Designing a minibinder against a Microvirga DUF6894 domain-containing protein

The target is a DUF6894 domain-containing protein from Microvirga.

Target sequence: MPRYFFHTFNGSAHPDTEGTELPGLEEAREEAVQTAGEIIRGQSKKSWKGCDWHMEVTDAAGRALFRLRFSLEELSGATS

Starting binder: GPATDERERALRRAVDRAITRGENEAAFRLLTRLHSFILENPAALPESRDDRVYAFAEILRLLRRAIRAATDPERAAELREMIRRLRELYLGPQ

A model of the two together, with the target as the first chain:
């Protein structure tokens, strides 16, 4: 069963050193969405301001398979 | 502390091996021990909320693997209850 690594970047790297065995890429994408959702829901609002949050999922050889990206963009007139 | 972190990592690796080998009863027993261990050692949790979120995400992936492997609906329900209790511990009010 392939092992996938869910690395997160939010100004700093949060590497996944353990990984998770999943049947294939479809399950890895589903897991990535669920993990990202939990992190986004749980993180402090300060962590999102002007940040370029993303998750890069790799195989055991370190080959990048796909990326999820989330950002908060302040538009003109916003000051807080 | 360091000894508590090492014990947790050892339990996590044991669960990972049991699930990988299809040893679902052993995996469940080890998860029960890991779950109890974490609940009994709240001082070992990261102080920052962001670090808690990442720590919770790691254990949650392990529990979701076990749920996918569960063939007994009662077992799956017990694993989901473990998730609920851990979410409250990691992400609830301090």
């Amino acid at each position: 069963m392939p092992r996938y690594f869910f690395h997160t970047f939010n100004g700093s790297a949060h590497p996944d050193t353990e990984g998770t065995e999943l049947p294939g890429l479809e399950e890895a994408r589903e897991e990535a969405v669920q993990t990202a959702g939990e992190i986004i829901r749980g993180q402090s609002k300060k962590s999102w301001k002007g940040c370029d949050w993303h998750m890069e999922v790799t195989d055991a050889a370190g080959r990048a398979l796909f990326r999820l990206r989330f950002s908060l963009e302040e538009l003109s007139g916003a000051t807080s | 502390g360091p000894a508590t972190d090492e014990r947790e990592r050892a339990l996590r690796r044991a669960v990972d091996r049991a699930i990988t080998r299809g040893e679902n009863e052993a995996a469940f027993r080890l998860l029960t021990r890991l779950h109890s261990f974490i609940l009994e050692n709240p001082a070992a949790l990261p102080e920052s909320r962001d670090d808690r979120v990442y720590a919770f995400a790691e254990i949650l992936r392990l529990l979701r693997r076990a749920i996918r492997a569960a063939t007994d609906p009662e077992r799956a329900a017990e694993l989901r209850e473990m998730i609920r209790r851990l979410r409250e511990l990691y992400l609830g009010p301090q």

All structures and binding outcomes here are computed predictions, not measurements.

Candidate 1. R49K/R65Q changes two arginines on the binder's third helix. R49 hydrogen-bonds to the target's G42 backbone, while R65 touches target T20 and the E21 backbone, close to the like-charged R3. This binder is predicted to bind about as strongly as the parent sequence, which is replaced only when a candidate beats it. K49 just grazes G42, but Q65 keeps the T20 and E21 contacts, so neither arginine seems essential.

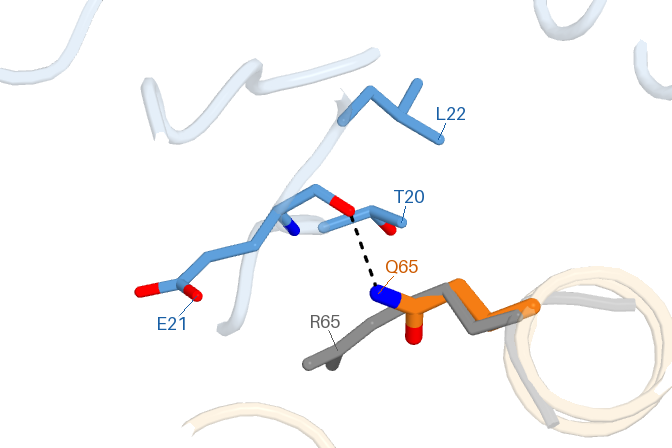
R65Q beside target T20, E21 and L22, with the old side chain in gray, the new one in orange and target residues in blue. These views use one predicted model apiece and draw its polar contacts as dashes; the discussion ignores those that don't recur across predictions.

Candidate 2. R49Q/R64S pairs a change at the G42 contact with one at R64, which salt-bridges target E31 and hydrogen-bonds to Q34 and T35 on the same target helix. The pair appears detrimental to predicted binding. Q49 hardly reaches G42, and S64 keeps only the bond to Q34. Since candidate 1 tolerated losing the G42 bond, the short, uncharged serine is the likelier cause.

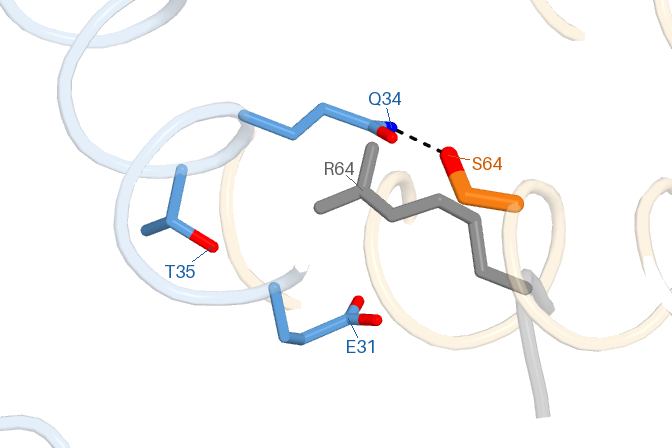
R64S with target E31, Q34 and T35.

Candidate 3. D50E/R65S revisits position 65 and lengthens D50, which rests on target Q43 and hydrogen-bonds to S47 and the S44 backbone. As a variant of the parent sequence, it is predicted to be about equally effective. E50 shifts toward target N10, S12 and H14, and S65 only brushes T20. Both original sets of contacts look dispensable.

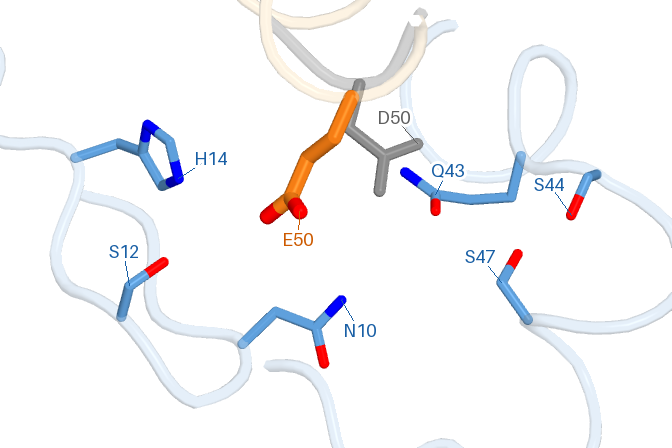
D50E with target N10, S12, H14, Q43, S44 and S47.

Candidate 4. T20E/Y54F alters binder T20, a first-helix residue hydrogen-bonded to target E21, and Y54, which lies against target T8, H14 and I39 and hydrogen-bonds to W53. In the model, this binder underperforms the parent sequence by a wide margin. The new glutamate pairs with target R3 but sits near the like-charged E21. F54, lacking the hydroxyl, loses the W53 bond and the I39 packing. Either change could be responsible.

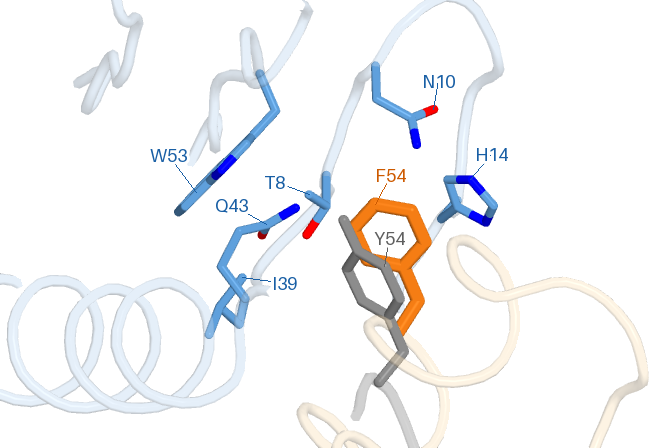
Y54F with target T8, N10, H14, I39 and W53.

Candidate 5. V53W/L91H replaces binder V53, which nestles against target I39 and G42, and L91, a fourth-helix residue that skims target E38. Think of this as a large downgrade to predicted binding. H91 remains peripheral. The tryptophan spreads onto target E38 and Q43, but binder R49 and D50 lose their bonds to the target backbone. Its bulk may disturb the fit despite the added contacts.

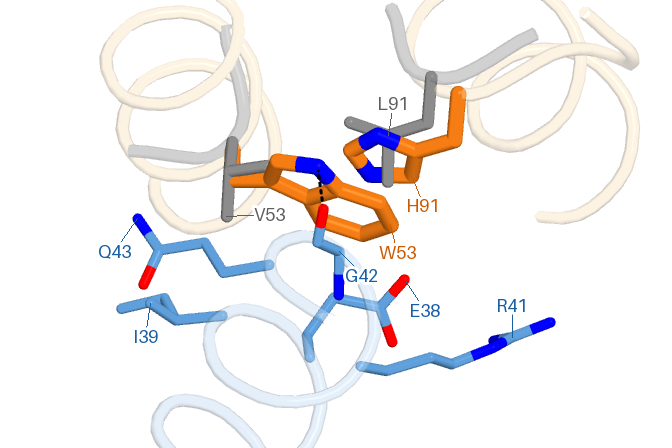
V53W/L91H with target E38, I39, R41, G42 and Q43.

Candidate 6. T20N/Y54K returns to the threonine beside target E21 and the tyrosine against target T8, H14 and I39. If these changes were made, binding would be expected to suffer badly. The model finds no reliable bound arrangement, so there are no new contacts to read. A flexible, charged lysine is plausibly a poor substitute for the ring, though T20N may contribute.

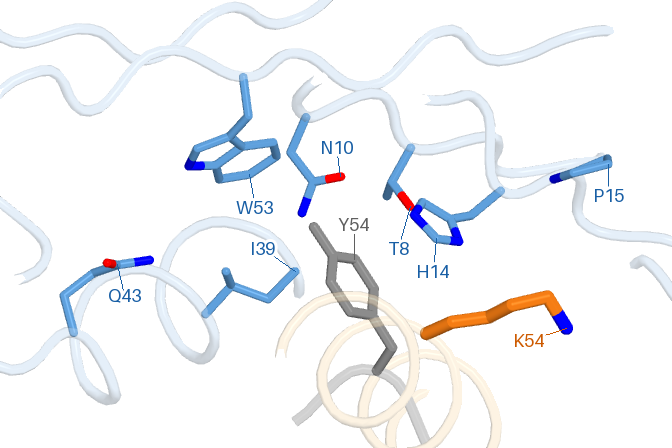
Y54K with target T8, H14, I39 and W53.

Candidate 7. D50G/R68E removes the side chain contacting target Q43, S44 and S47 and reverses the charge of R68, which salt-bridges target E31. This binder is predicted to bind far more weakly than the parent sequence, and its placement is uncertain. E68 could be repelled by that target glutamate, and glycine could loosen the binder's helix.

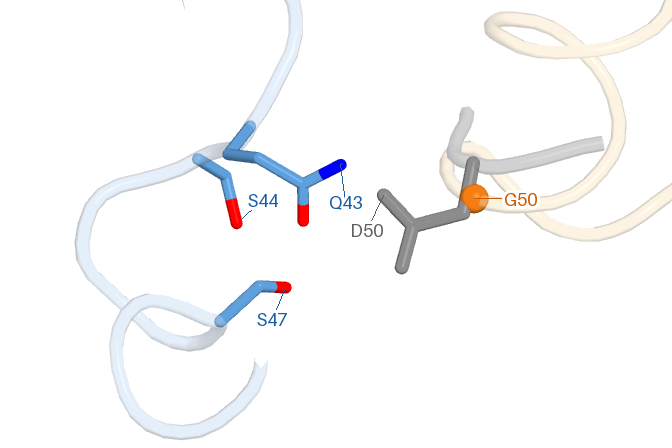
D50G with target Q43, S44 and S47.

Candidate 8. D50L/V53Y changes neighbors on the third helix, D50 by target Q43 and V53 against target I39 and G42. The pair appears severely detrimental to predicted binding. No trustworthy complex emerges. Together with candidate 5, this suggests that position 53 has little room for an aromatic ring, although D50L cannot be excluded.

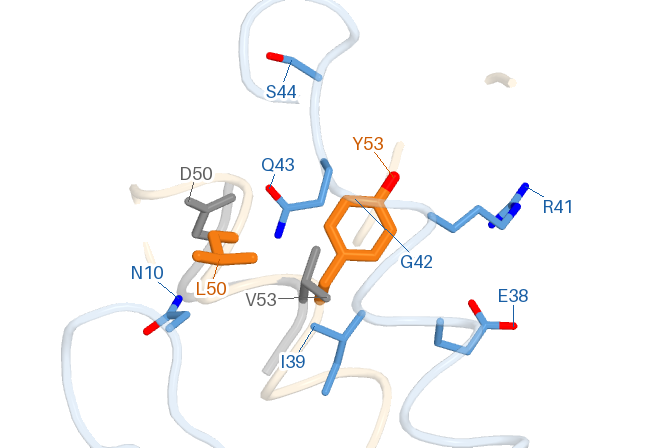
D50L/V53Y with target E38, I39, G42, Q43 and S44.

Candidate 9. D51F/Y54L changes D51, which only grazes target H14, and Y54, the partner of target W53. As a variant of the parent sequence, it is a weaker binder in the prediction. F51 settles on H14, while L54 keeps T8 and H14 but loses I39 and W53. The added ring apparently cannot make up for the tyrosine's reach and hydroxyl.

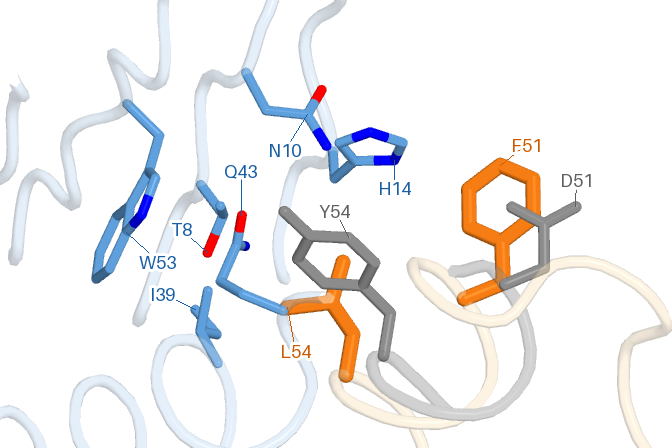
D51F/Y54L with target T8, H14, I39 and W53.

Candidate 10. T20S/D50E trims the threonine touching target E21 and lengthens the aspartate touching target Q43, S44 and S47. The binder is predicted to outperform the parent sequence and takes its place. S20 keeps the hydrogen bond to E21, E50 makes only glancing contacts, and binder R65 gains a salt bridge to E21. That bridge may help, but neither change is tested alone.

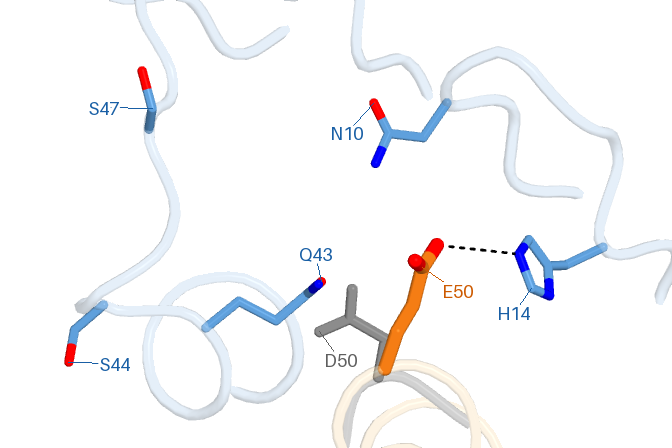
D50E with target N10, H14, Q43, S44 and S47.

Candidate 11. E6R/L31A changes residues on the binder's first and second helices, neither in steady contact with the target. Think of it as an upgrade to predicted binding, and both changes join the parent sequence. The new residues make no steady contact either, so contacts do not explain the gain. A more positive binder might suit this acidic target surface, but that is conjecture.

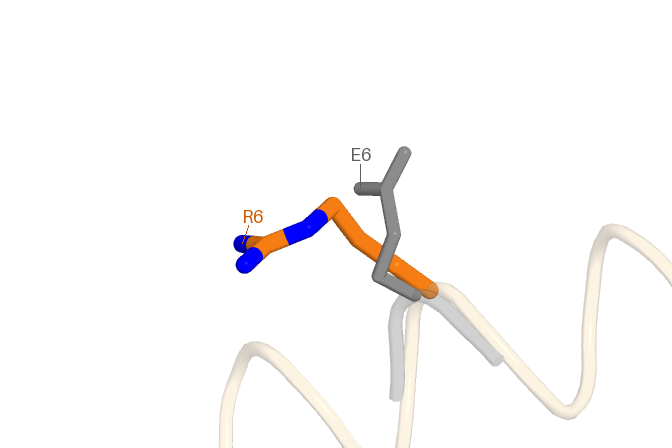
E6R, with no target residue near enough to draw.

Candidate 12. R64M/R87D replaces R64, the partner of target E31, Q34 and T35, and R87, which salt-bridges target E38 near the like-charged R41. If these changes were made, predicted binding would be heavily compromised. M64 merely brushes Q34, and D87 pairs with R41 instead. One new salt bridge seems a poor trade for two to the target's glutamates.

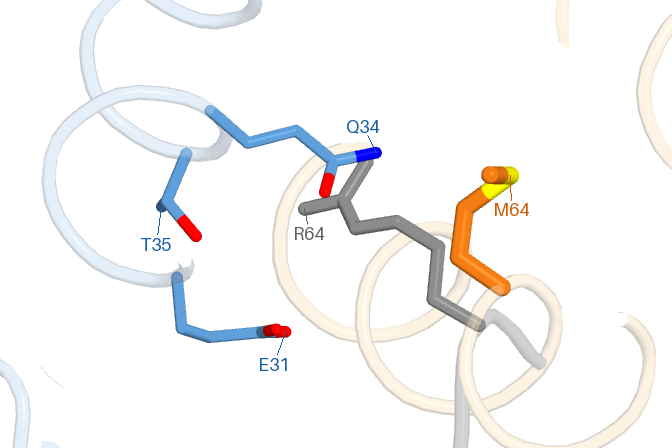
R64M with target E31, Q34 and T35.

Candidate 13. D51L/Y54W changes the aspartate at the edge of target H14 and the tyrosine bonded to target W53. This binder is modelled as binding far more weakly than the parent sequence. L51 makes no steady contact. W54 still covers target T8, H14 and I39 but lacks the hydrogen bond, suggesting that aromatic packing alone is insufficient.

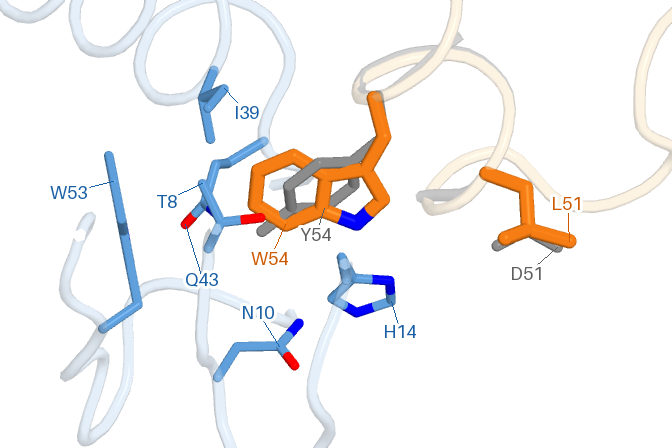
D51L/Y54W with target T8, H14, I39 and W53.

Candidate 14. F56I/L60A shrinks two third-helix residues that lean on target E38. The pair appears inconsequential for predicted binding and is not kept. I56 loses contact, A60 is barely within reach, and binder R64 gains a salt bridge to E38. Hydrophobic packing on this glutamate may be worth little, or the new bridge may compensate.

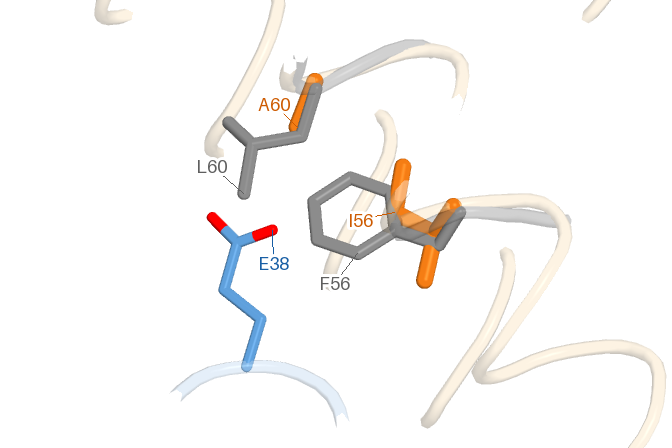
F56I/L60A with target E38.

Candidate 15. R61K/R64M changes R64 again, along with R61, which lies on target F6 and E31, salt-bridges target D16 and hydrogen-bonds to target T20. As a variant of the parent sequence, it is predicted to be a much weaker binder. K61 preserves the packing and salt bridge but not the T20 bond, and M64 only rests on Q34. The loss of R64's polar contacts, shared with candidate 12, is the likelier cause.

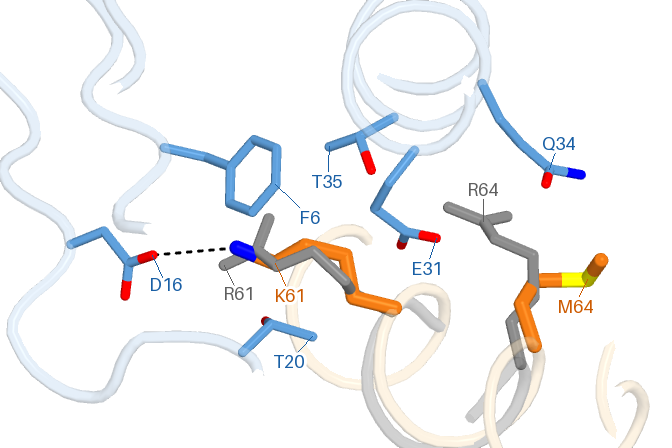
R61K/R64M with target F6, D16, T20, E31, Q34 and T35.

Candidate 16. R64H/L91Y replaces the arginine bridging to target E31 and the leucine skimming target E38. In the model, the binder underperforms the parent sequence severely. H64 hydrogen-bonds to E31 and Q34, while Y91 bonds to E38 and reaches G42. These contacts look reasonable, but a shorter, mostly neutral histidine probably cannot replace the salt bridge.

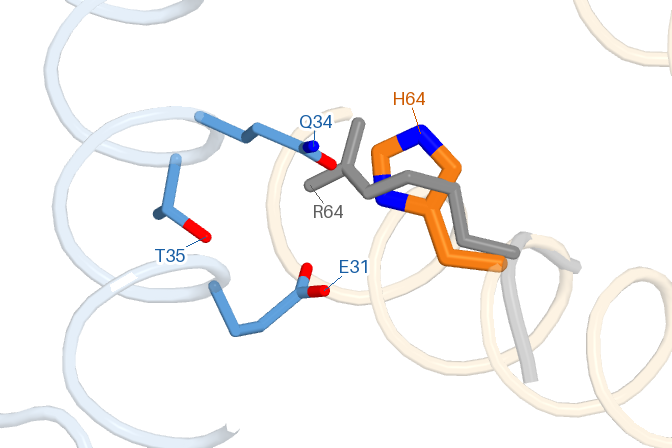
R64H with target E31, Q34 and T35.

Candidate 17. F56L/E58D changes F56, which leans on target E38, and E58, which has no steady target contact in the parent sequence. Think of this as an upgrade to computed binding, with both changes carried forward. Neither new residue touches the target consistently, so the contacts leave the gain unexplained.

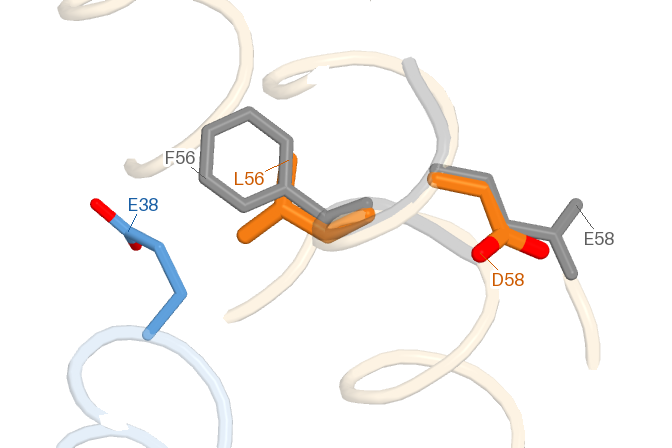
F56L/E58D with target E38.

Candidate 18. R12P/Y54E replaces R12, a first-helix residue salt-bridged to target E18, and the tyrosine against target T8, H14, I39 and W53. If these changes were made, binding would be expected to fall sharply. P12 loses the bridge and may distort the helix. E54 bonds to T8 and touches H14 but gives up I39 and W53. Both losses could matter.

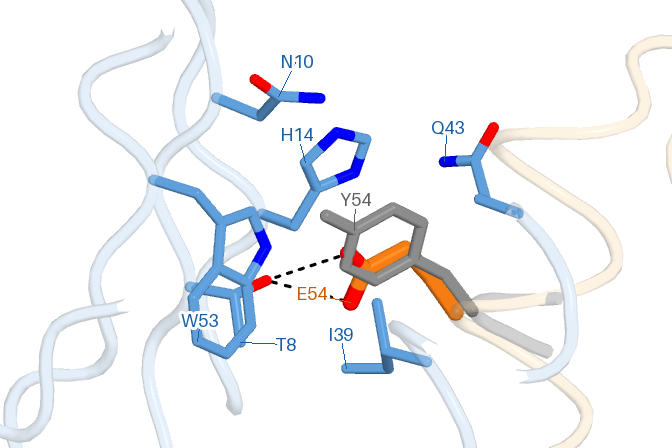
Y54E with target T8, H14, I39 and W53.

The best design is candidate 17, carrying E6R/T20S/L31A/D50E/F56L/E58D. It is predicted to bind far better than the starting binder, with a confidently modelled interface.

Final binder: GPATDRRERALRRAVDRAISRGENEAAFRLATRLHSFILENPAALPESREDRVYALADILRLLRRAIRAATDPERAAELREMIRRLRELYLGPQ

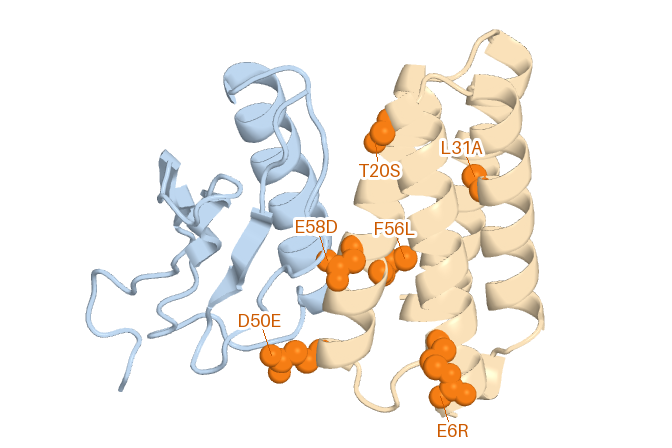
The final complex, with the target in pale blue, the binder in pale orange and side chains that differ from the start as orange spheres.

The predictions favor a binder whose third helix carries most of the interface. Binder position 54 suits tyrosine, with its ring against target T8, H14 and I39 and its hydroxyl bonded to target W53. Position 64 suits arginine, long and charged enough to engage target E31, Q34 and T35. Every candidate replacing either is predicted to bind more weakly, though each also carries a second change. Small hydrophobic side chains, binder V53 and A57, fit against target I39.

Around this core, the modelled complex pairs binder R61 with target D16, R87 with target E38, R12 with target E18, and binder D16 with target R3, while the hydroxyl of binder S20 bonds to target E21. Binder positions 49, 56, 60 and 65 are more forgiving, and position 50 accepts either acidic residue. The predictions argue against large aromatics at 53 and, more tentatively, against acids at 68 or 87 or proline at 12. They favor preserving the core and making modest changes at its edges or away from it, since extra contacts alone do not reliably improve predicted binding.